The target was an ASCH domain-containing protein: MKALTVQQPWAWAIMHGGKTIENRTQNWKYRGPLAIHAGARWSDRGAVSEVVDDAWAKHGGGRVRWDRLGFPMGAIVGVVDLVDVHPESGCCTPWGESAYVEHGGRERRRIVHLVLENPRPLPAPYPCSGALGLWTPPQDIVDHLVTESAGIG

The starting design was a helical minibinder of 82 residues: RTVDEELEELSPEELVYEAFRYFLLGMTDKAIQRVFRALKKKGKSKKEADGMLKNTIEKEAGKLTSEKAKQRLFSILAKAYE

Here is the predicted structure of the unmutated complex.
Amino acid sequence: MKALTVQQPWAWAIMHGGKTIENRTQNWKYRGPLAIHAGARWSDRGAVSEVVDDAWAKHGGGRVRWDRLGFPMGAIVGVVDLVDVHPESGCCTPWGESAYVEHGGRERRRIVHLVLENPRPLPAPYPCSGALGLWTPPQDIVDHLVTESAGIG
Amino acid sequence: RTVDEELEELSPEELVYEAFRYFLLGMTDKAIQRVFRALKKKGKSKKEADGMLKNTIEKEAGKLTSEKAKQRLFSILAKAYE
């Protein structure tokens, strides 16, 4: 099983907010179970995202909107299925982004869409360190995730 | 306005429902405890809060079925009442 580190509130959106697309720049070959690790860093861009706000209104059920302190950080929060990776082509709205990332002038990086299905939240976050890109959790963590990823809805 | 100000506007029944929903949405234990403390501040005893939470779980049929998960949610409530 591979894992991917995602900043909050984007990790919440994947597990609970109907976010079916993760935006990256690497065309990974891996398909299958993907542990979602909520990173130690907060995403200010995510915090002001209209798409995240809409997801919270729809799925958070809310008159009350939490700040960053309400979200798990530095922990695996659940498992999804990574079912496809494709280059951006004006597709996968609203979660799929179409903007290139510029590095010093004219260089542009192509966004790829990671297609995520079947979110299975953990009953409780599992504290652990993350890593850049796709990473492999230790087997004891994988065994925990397999055992505990069922049951909340 | 603040989270606490928003919580103060909710009825006891709404507060229990928000705590239950936040648990299902993967919010932190501290966030859920804060909602239960607002319930305590409105004068509900732990026994009353336990009963209200039990009723909410039953009304929301099938959303929370794991006994381990239910035990964890009641422990969060208990912690808020310490």

The site combined helical target residues, including W12, H16 and W56, with a loop-rich stretch from G60 to P72. The binder began with V3, Y22, M27, A31 and R34 gathered around target W66, and with T28 hydrogen-bonded, backbone to backbone, to target G70. Nothing was measured at the bench: all structures and effects on binding came from a model.

## Step 1: V3S, E14Q, Y22E

Grafting V3S, E14Q and Y22E onto the starting design greatly loosened its predicted grip. Binder V3 had touched target W66, while Y22 had lain against W56 and W66, hydrogen-bonding to the latter. E14 had only grazed target R63. No reliable pose emerged. Polar side chains plausibly suited the tryptophans poorly, although the three changes could not be separated.

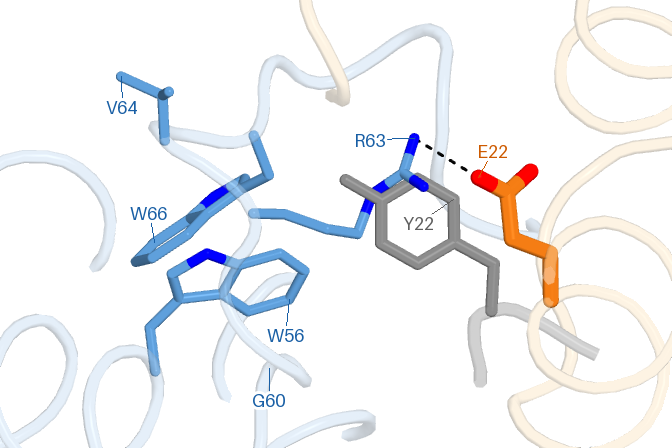
Y22E beside target W56, V64 and W66, with the old side chain gray, the new one orange and target residues blue. Each close-up shows one of several predicted models, with close polar atoms joined by dashes; the text goes by what most predictions agree on, which may be fewer bonds.

## Step 2: E6T, R34S, R72V

The complex bearing E6T, R34S and R72V was predicted to be far looser than the starting one. Binder E6 and R72 had hydrogen-bonded to the target backbone at R65 and P123, respectively, and R34 had rested on target W66. The shorter replacements may have lacked the reach, but the variant could not be placed with confidence.

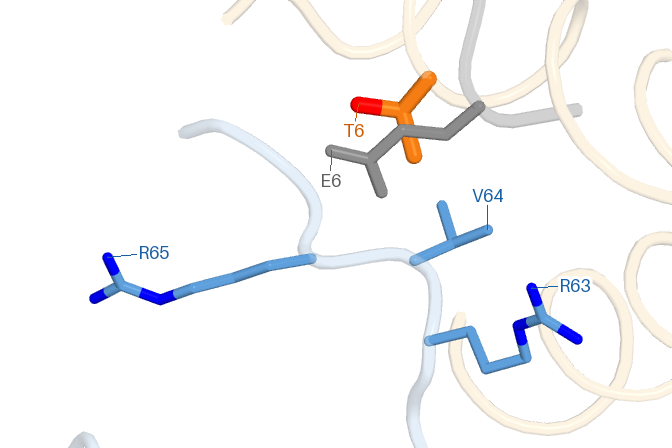
E6T laid onto the earlier pose, near target R63, V64 and R65.

## Step 3: Y17F, K63A

With Y17F and K63A, the binder was predicted to rank above the starting design. Neither original residue had steadily touched the target. F17 still did not, and A63 only brushed target I152 and G153. Elsewhere, binder R1, V3 and E6 engaged target R68, with E6 forming a salt bridge while losing its bond to R65; T28 lost its packing against target G70. Any benefit seemed indirect. Both changes were carried forward.

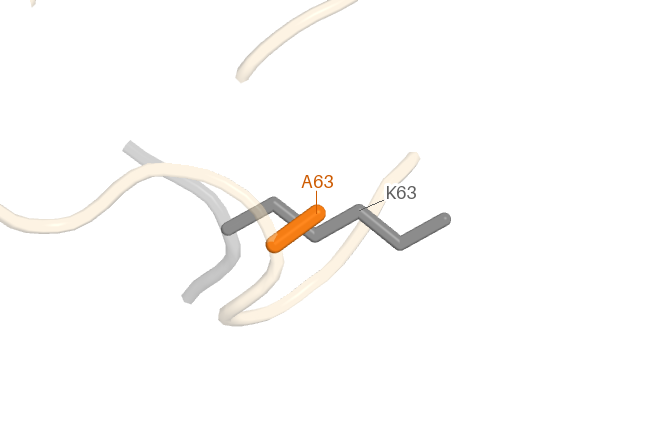
K63A, with no target residue close enough to draw.

## Step 4: E18Y, K59E, A63K

Adding E18Y, K59E and A63K to the best design so far improved its predicted grip. Binder E18 had skimmed target G62, whereas Y18 settled against it. Glycine leaves the backbone exposed, so a flat ring may have suited this spot. E59 and the restored K63 made no steady contact, and the binder lost the E6 salt bridge and the contacts of L64 and T65 with target I152. All three changes were kept, with the credit unresolved.

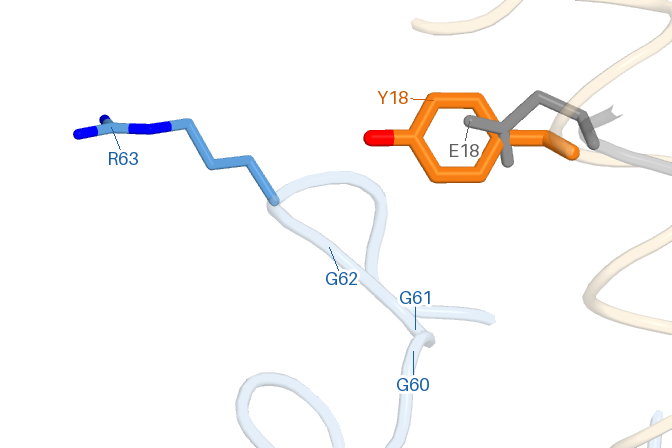
E18Y beside target G60, G61, G62 and R63.

## Step 5: R34A

The complex bearing R34A was modelled as far looser than that of the best design so far. Binder R34 had lain against target W66 and, by this stage, formed a salt bridge with D67. Arginine offers both a long surface for packing and a positive charge, and alanine offers neither. This change alone left no dependable pose, suggesting that the arginine helped anchor the binder.

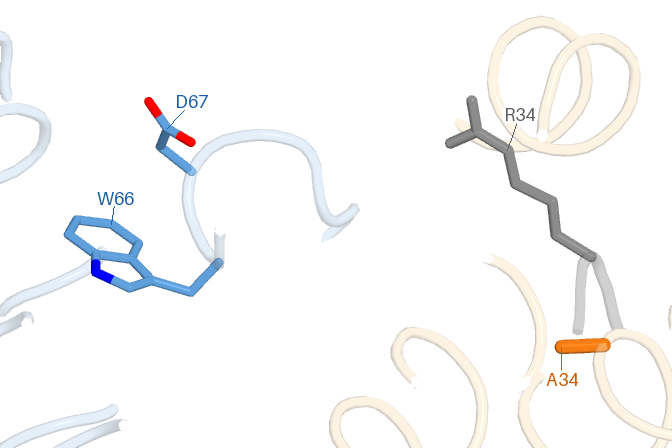
R34A beside target W66 and D67.

## Step 6: Y18W, Y22V, M27Y

With Y18W, Y22V and M27Y, the binder was predicted to rank far below the best design so far. Binder Y18 had covered target G62, Y22 had spanned W56, G61 and W66, and M27 had nestled among W56, W66, G70 and F71. The variant's placement was uncertain. Valine may have left a gap, or a rigid tyrosine may have fitted poorly in place of flexible methionine.

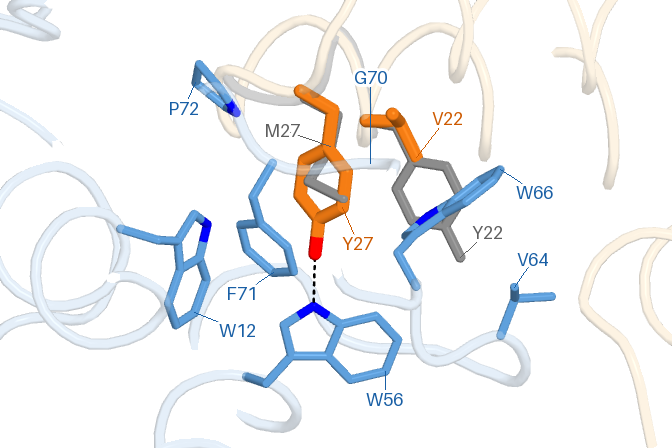
M27Y and Y22V among target W12, W56, W66 and F71.

## Step 7: V3M, Y18S, T28Y

Introducing V3M, Y18S and T28Y sharply weakened the predicted grip of the best design so far. Binder V3 had touched target W66 and D67, Y18 had met G62, and T28 had sat against F71 and P72. No convincing pose was found. Losing the ring at 18 or adding bulk at 3 or 28 could each have contributed.

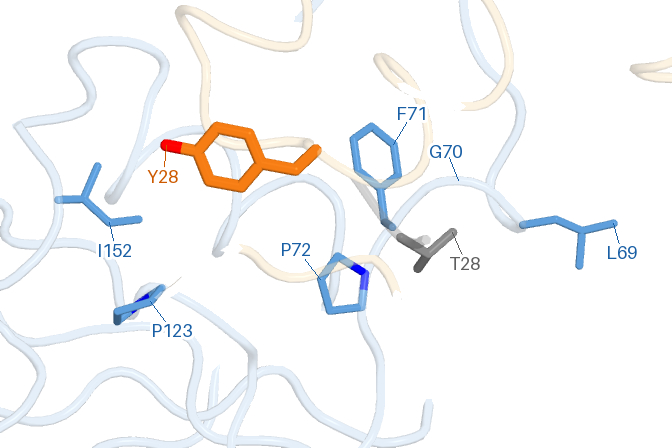
T28Y laid onto the earlier pose, near target G70, F71 and P72.

## Step 8: L25Y, A31L, R34Q

The complex bearing L25Y, A31L and R34Q was expected to be much looser than that of the best design so far. Binder Y25 touched target W12, H16 and W56 and bonded to the H59 backbone, but lacked the backbone hydrogen bonds L25 had made to W12 and H16. L31 kept target G70 but lost W66, and Q34 lost both W66 and D67. Binder T28 also came away from target F71 and P72. The new contacts apparently could not offset these losses.

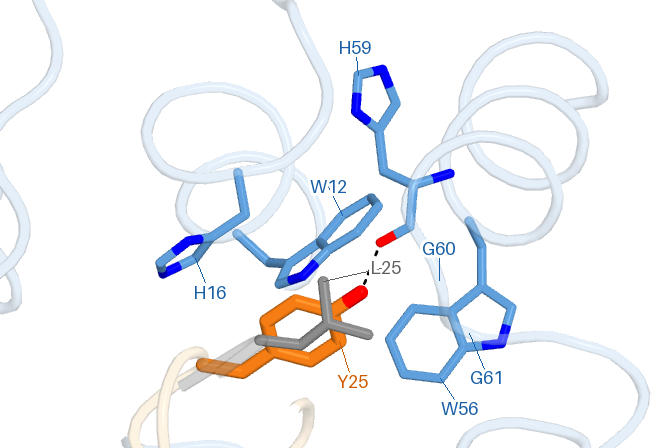
L25Y among target W12, H16, W56 and H59.

## Step 9: L7W

With L7W, the binder fell far below the best design so far in predicted binding. Binder L7 had leaned on target W66, and this single substitution left the docking uncertain. Tryptophan is also hydrophobic, so its size and shape were the likelier problem in a region already crowded with binder side chains.

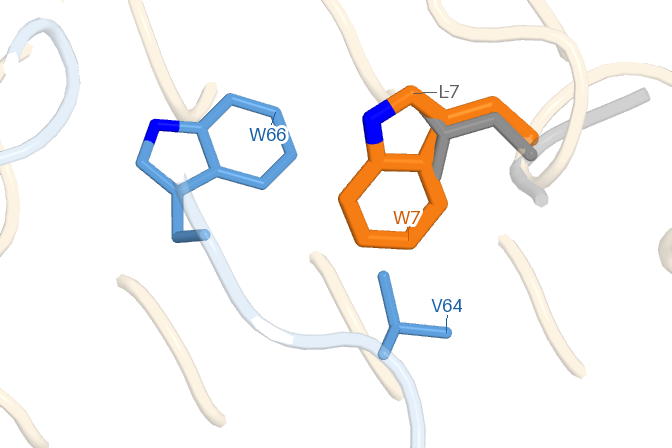
L7W laid onto the earlier pose, near target V64 and W66.

## Step 10: E6V, Y18L, L24W

Grafting E6V, Y18L and L24W onto the best design so far greatly loosened its modelled grip. Binder E6 had rested against target V64 and Y18 against G62, while L24 had scarcely reached H16. The changes removed a charge and a flat ring and added bulk near the histidine. Without a trustworthy pose, the contacts could not show which mattered.

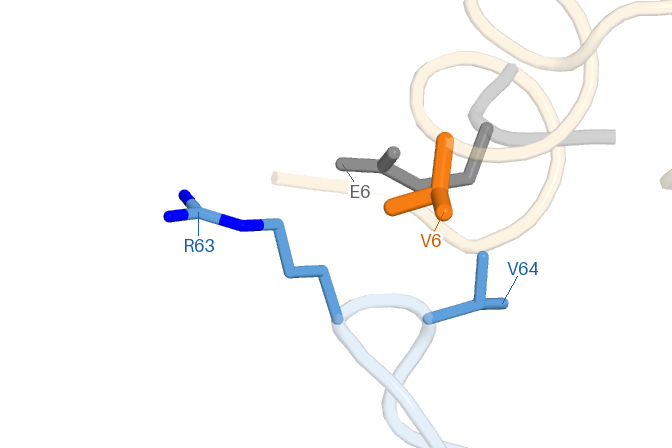
E6V laid onto the earlier pose, near target R63 and V64.

## Step 11: E48Q

The complex bearing E48Q was predicted to be tighter than that of the best design so far. The change removed a negative charge from the binder's fourth helix while preserving the side chain's size. Neither residue steadily touched the target, so the contacts did not explain the gain. E48Q was carried forward.

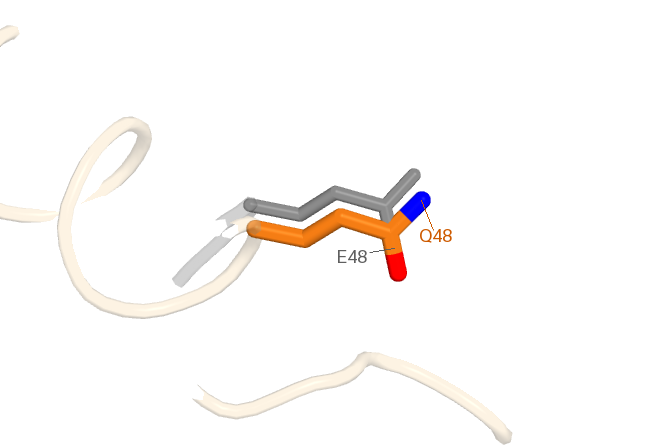
E48Q, with no target residue within drawing distance.

## Step 12: L25K, V35H

With L25K and V35H, the binder was expected to rank well below the best design so far. The backbone of binder L25 had bonded to target W12 and H16, and V35 had touched W66. No firm pose remained. Both changes put polar groups near target aromatic rings, where nonpolar side chains may have fitted better.

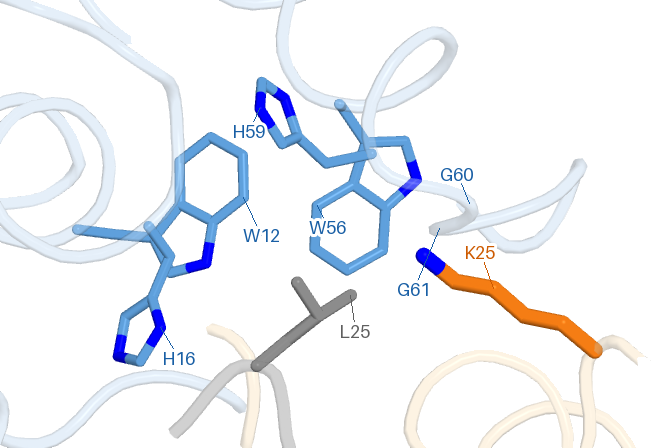
L25K laid onto the earlier pose, near target W12, H16 and W56.

## Step 13: Y18L, M27F

Putting Y18L and M27F into the best design so far greatly reduced its predicted grip. Binder Y18 had lain across target G61 and G62, and M27 between W56, W66, G70 and F71. The variant had no reliable placement. As in step 6, a ring may have fitted poorly at 27, but Y18 had changed on both occasions too.

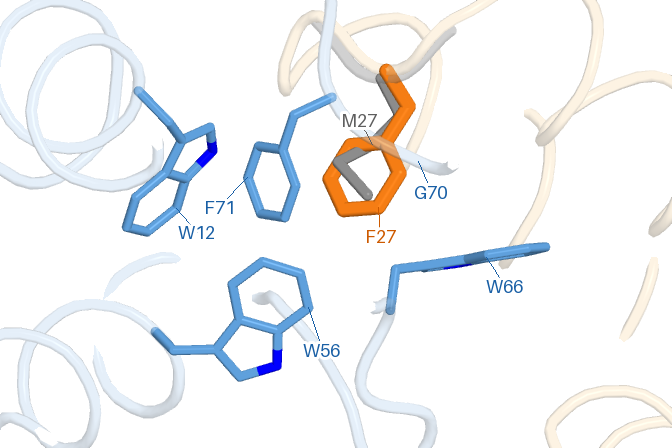
M27F among target W56, W66, G70 and F71.

## Step 14: E6D, Y22A

The complex bearing E6D and Y22A was computed to be far looser than that of the best design so far. Binder D6 still touched target V64 but, being shorter, apparently could not reach the R65 backbone. A22 lost the tyrosine's contacts with target W56, G61 and W66. Binder Y18 left target G62 to engage G61, V64 and W66, seemingly an inadequate substitute, and L25 lost its bond to target H16.

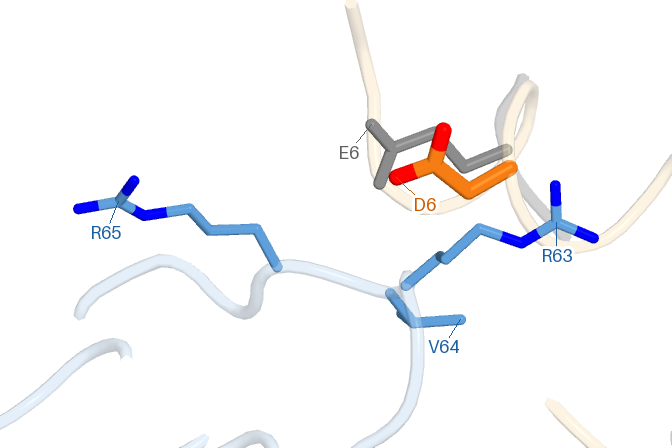
E6D beside target R63, V64 and R65.

## Step 15: V3A, L25K, K68E

With V3A, L25K and K68E, predicted binding ranked far below that of the best design so far. Binder A3 kept target W66 but lost V64. K25 retained the backbone bond to target W12 and touched H16 and H59, yet neither it nor L24 still bonded to H16. E68 lost a faint contact with target E148, possibly through charge repulsion, and binder R72 left target A124. Several small losses may have added up.

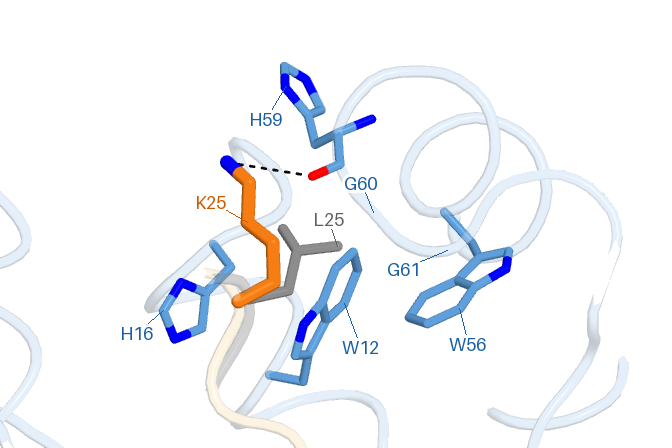
L25K among target W12, H16, W56 and H59.

## Step 16: L10E, G26Y, K68R

Grafting L10E, G26Y and K68R onto the best design so far markedly loosened its predicted grip. All three original residues had made only glancing contacts: L10 with target R63 and V64, G26 with H16 and P72, and K68 with E148. These explained little, and no credible pose resulted. Glycine permits backbone angles that tyrosine resists, so G26Y may have distorted the loop carrying binder M27 and T28.

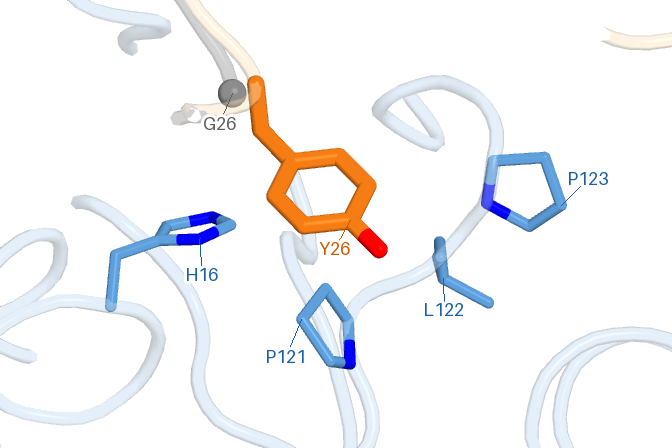
G26Y laid onto the earlier pose, near target H16, P121, L122 and P123.

## Step 17: L25N, T28W

The complex bearing L25N and T28W was predicted to be far looser than that of the best design so far. Binder N25 hydrogen-bonded to target W12, H16 and H59. W28 kept the backbone bond to target G70 and reached P125, trading a bond to the L69 backbone for one to F71. Meanwhile, binder V3 lost target W66 and Y22 lost G61. Local gains may have come at the expense of the overall fit.

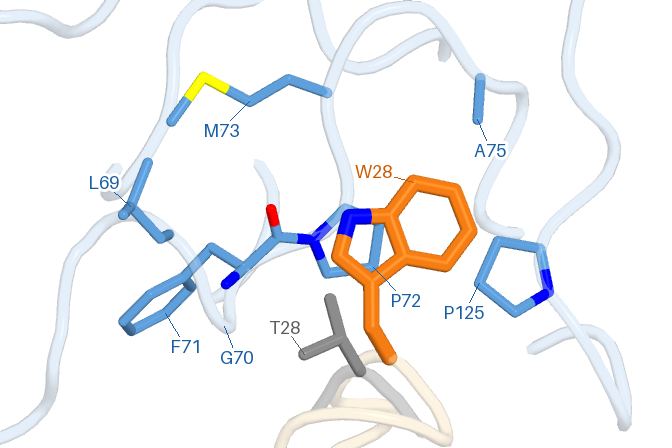
T28W beside target L69, G70, F71, P72 and P125.

## The resulting design

The best design overall came from step 11 and carried Y17F, E18Y, E48Q and K59E: RTVDEELEELSPEELVFYAFRYFLLGMTDKAIQRVFRALKKKGKSKKQADGMLKNTIEEEAGKLTSEKAKQRLFSILAKAYE

It was predicted to bind far better than the start, with a confidently modelled interface. Of its four changes, only Y18 steadily touched the target.

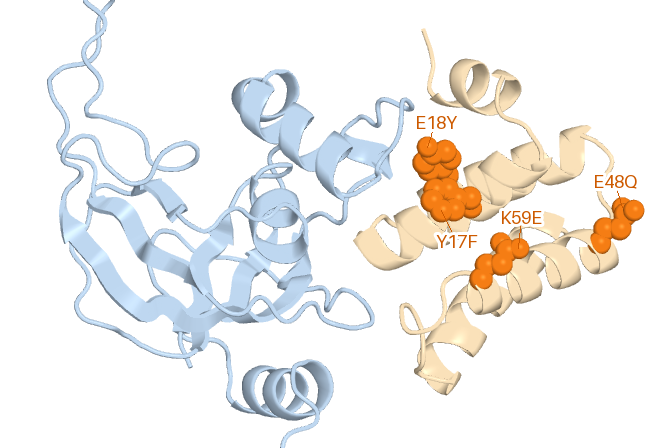
The final complex, with the target pale blue, the binder pale orange and side chains differing from the start as orange spheres.

## What the target wanted

The predictions favored enclosing target W66 with compact nonpolar binder residues at 3, 31 and 35, tyrosine at 22, methionine at 27 and arginine at 34, with leucine nearby at 7. They also favored tyrosine at 18 over target G61 and G62. Binder hydrogen bonds secured the surroundings: the L24 backbone to target H16, the L25 backbone to W12 and H16, T28 to L69 and G70, and the long side chains of E6 and R72 to the target backbone at R65 and P123.

The clearest things to avoid, each tested alone, were truncating binder R34 and enlarging L7 to tryptophan. Evidence from combined changes argued more tentatively against replacing Y18, Y22 or L25, shortening E6, or placing aromatic rings in the loop at 26 to 28. Extra contacts at one position did not ensure better predicted binding, and the designs that advanced left the residues around target W66 intact.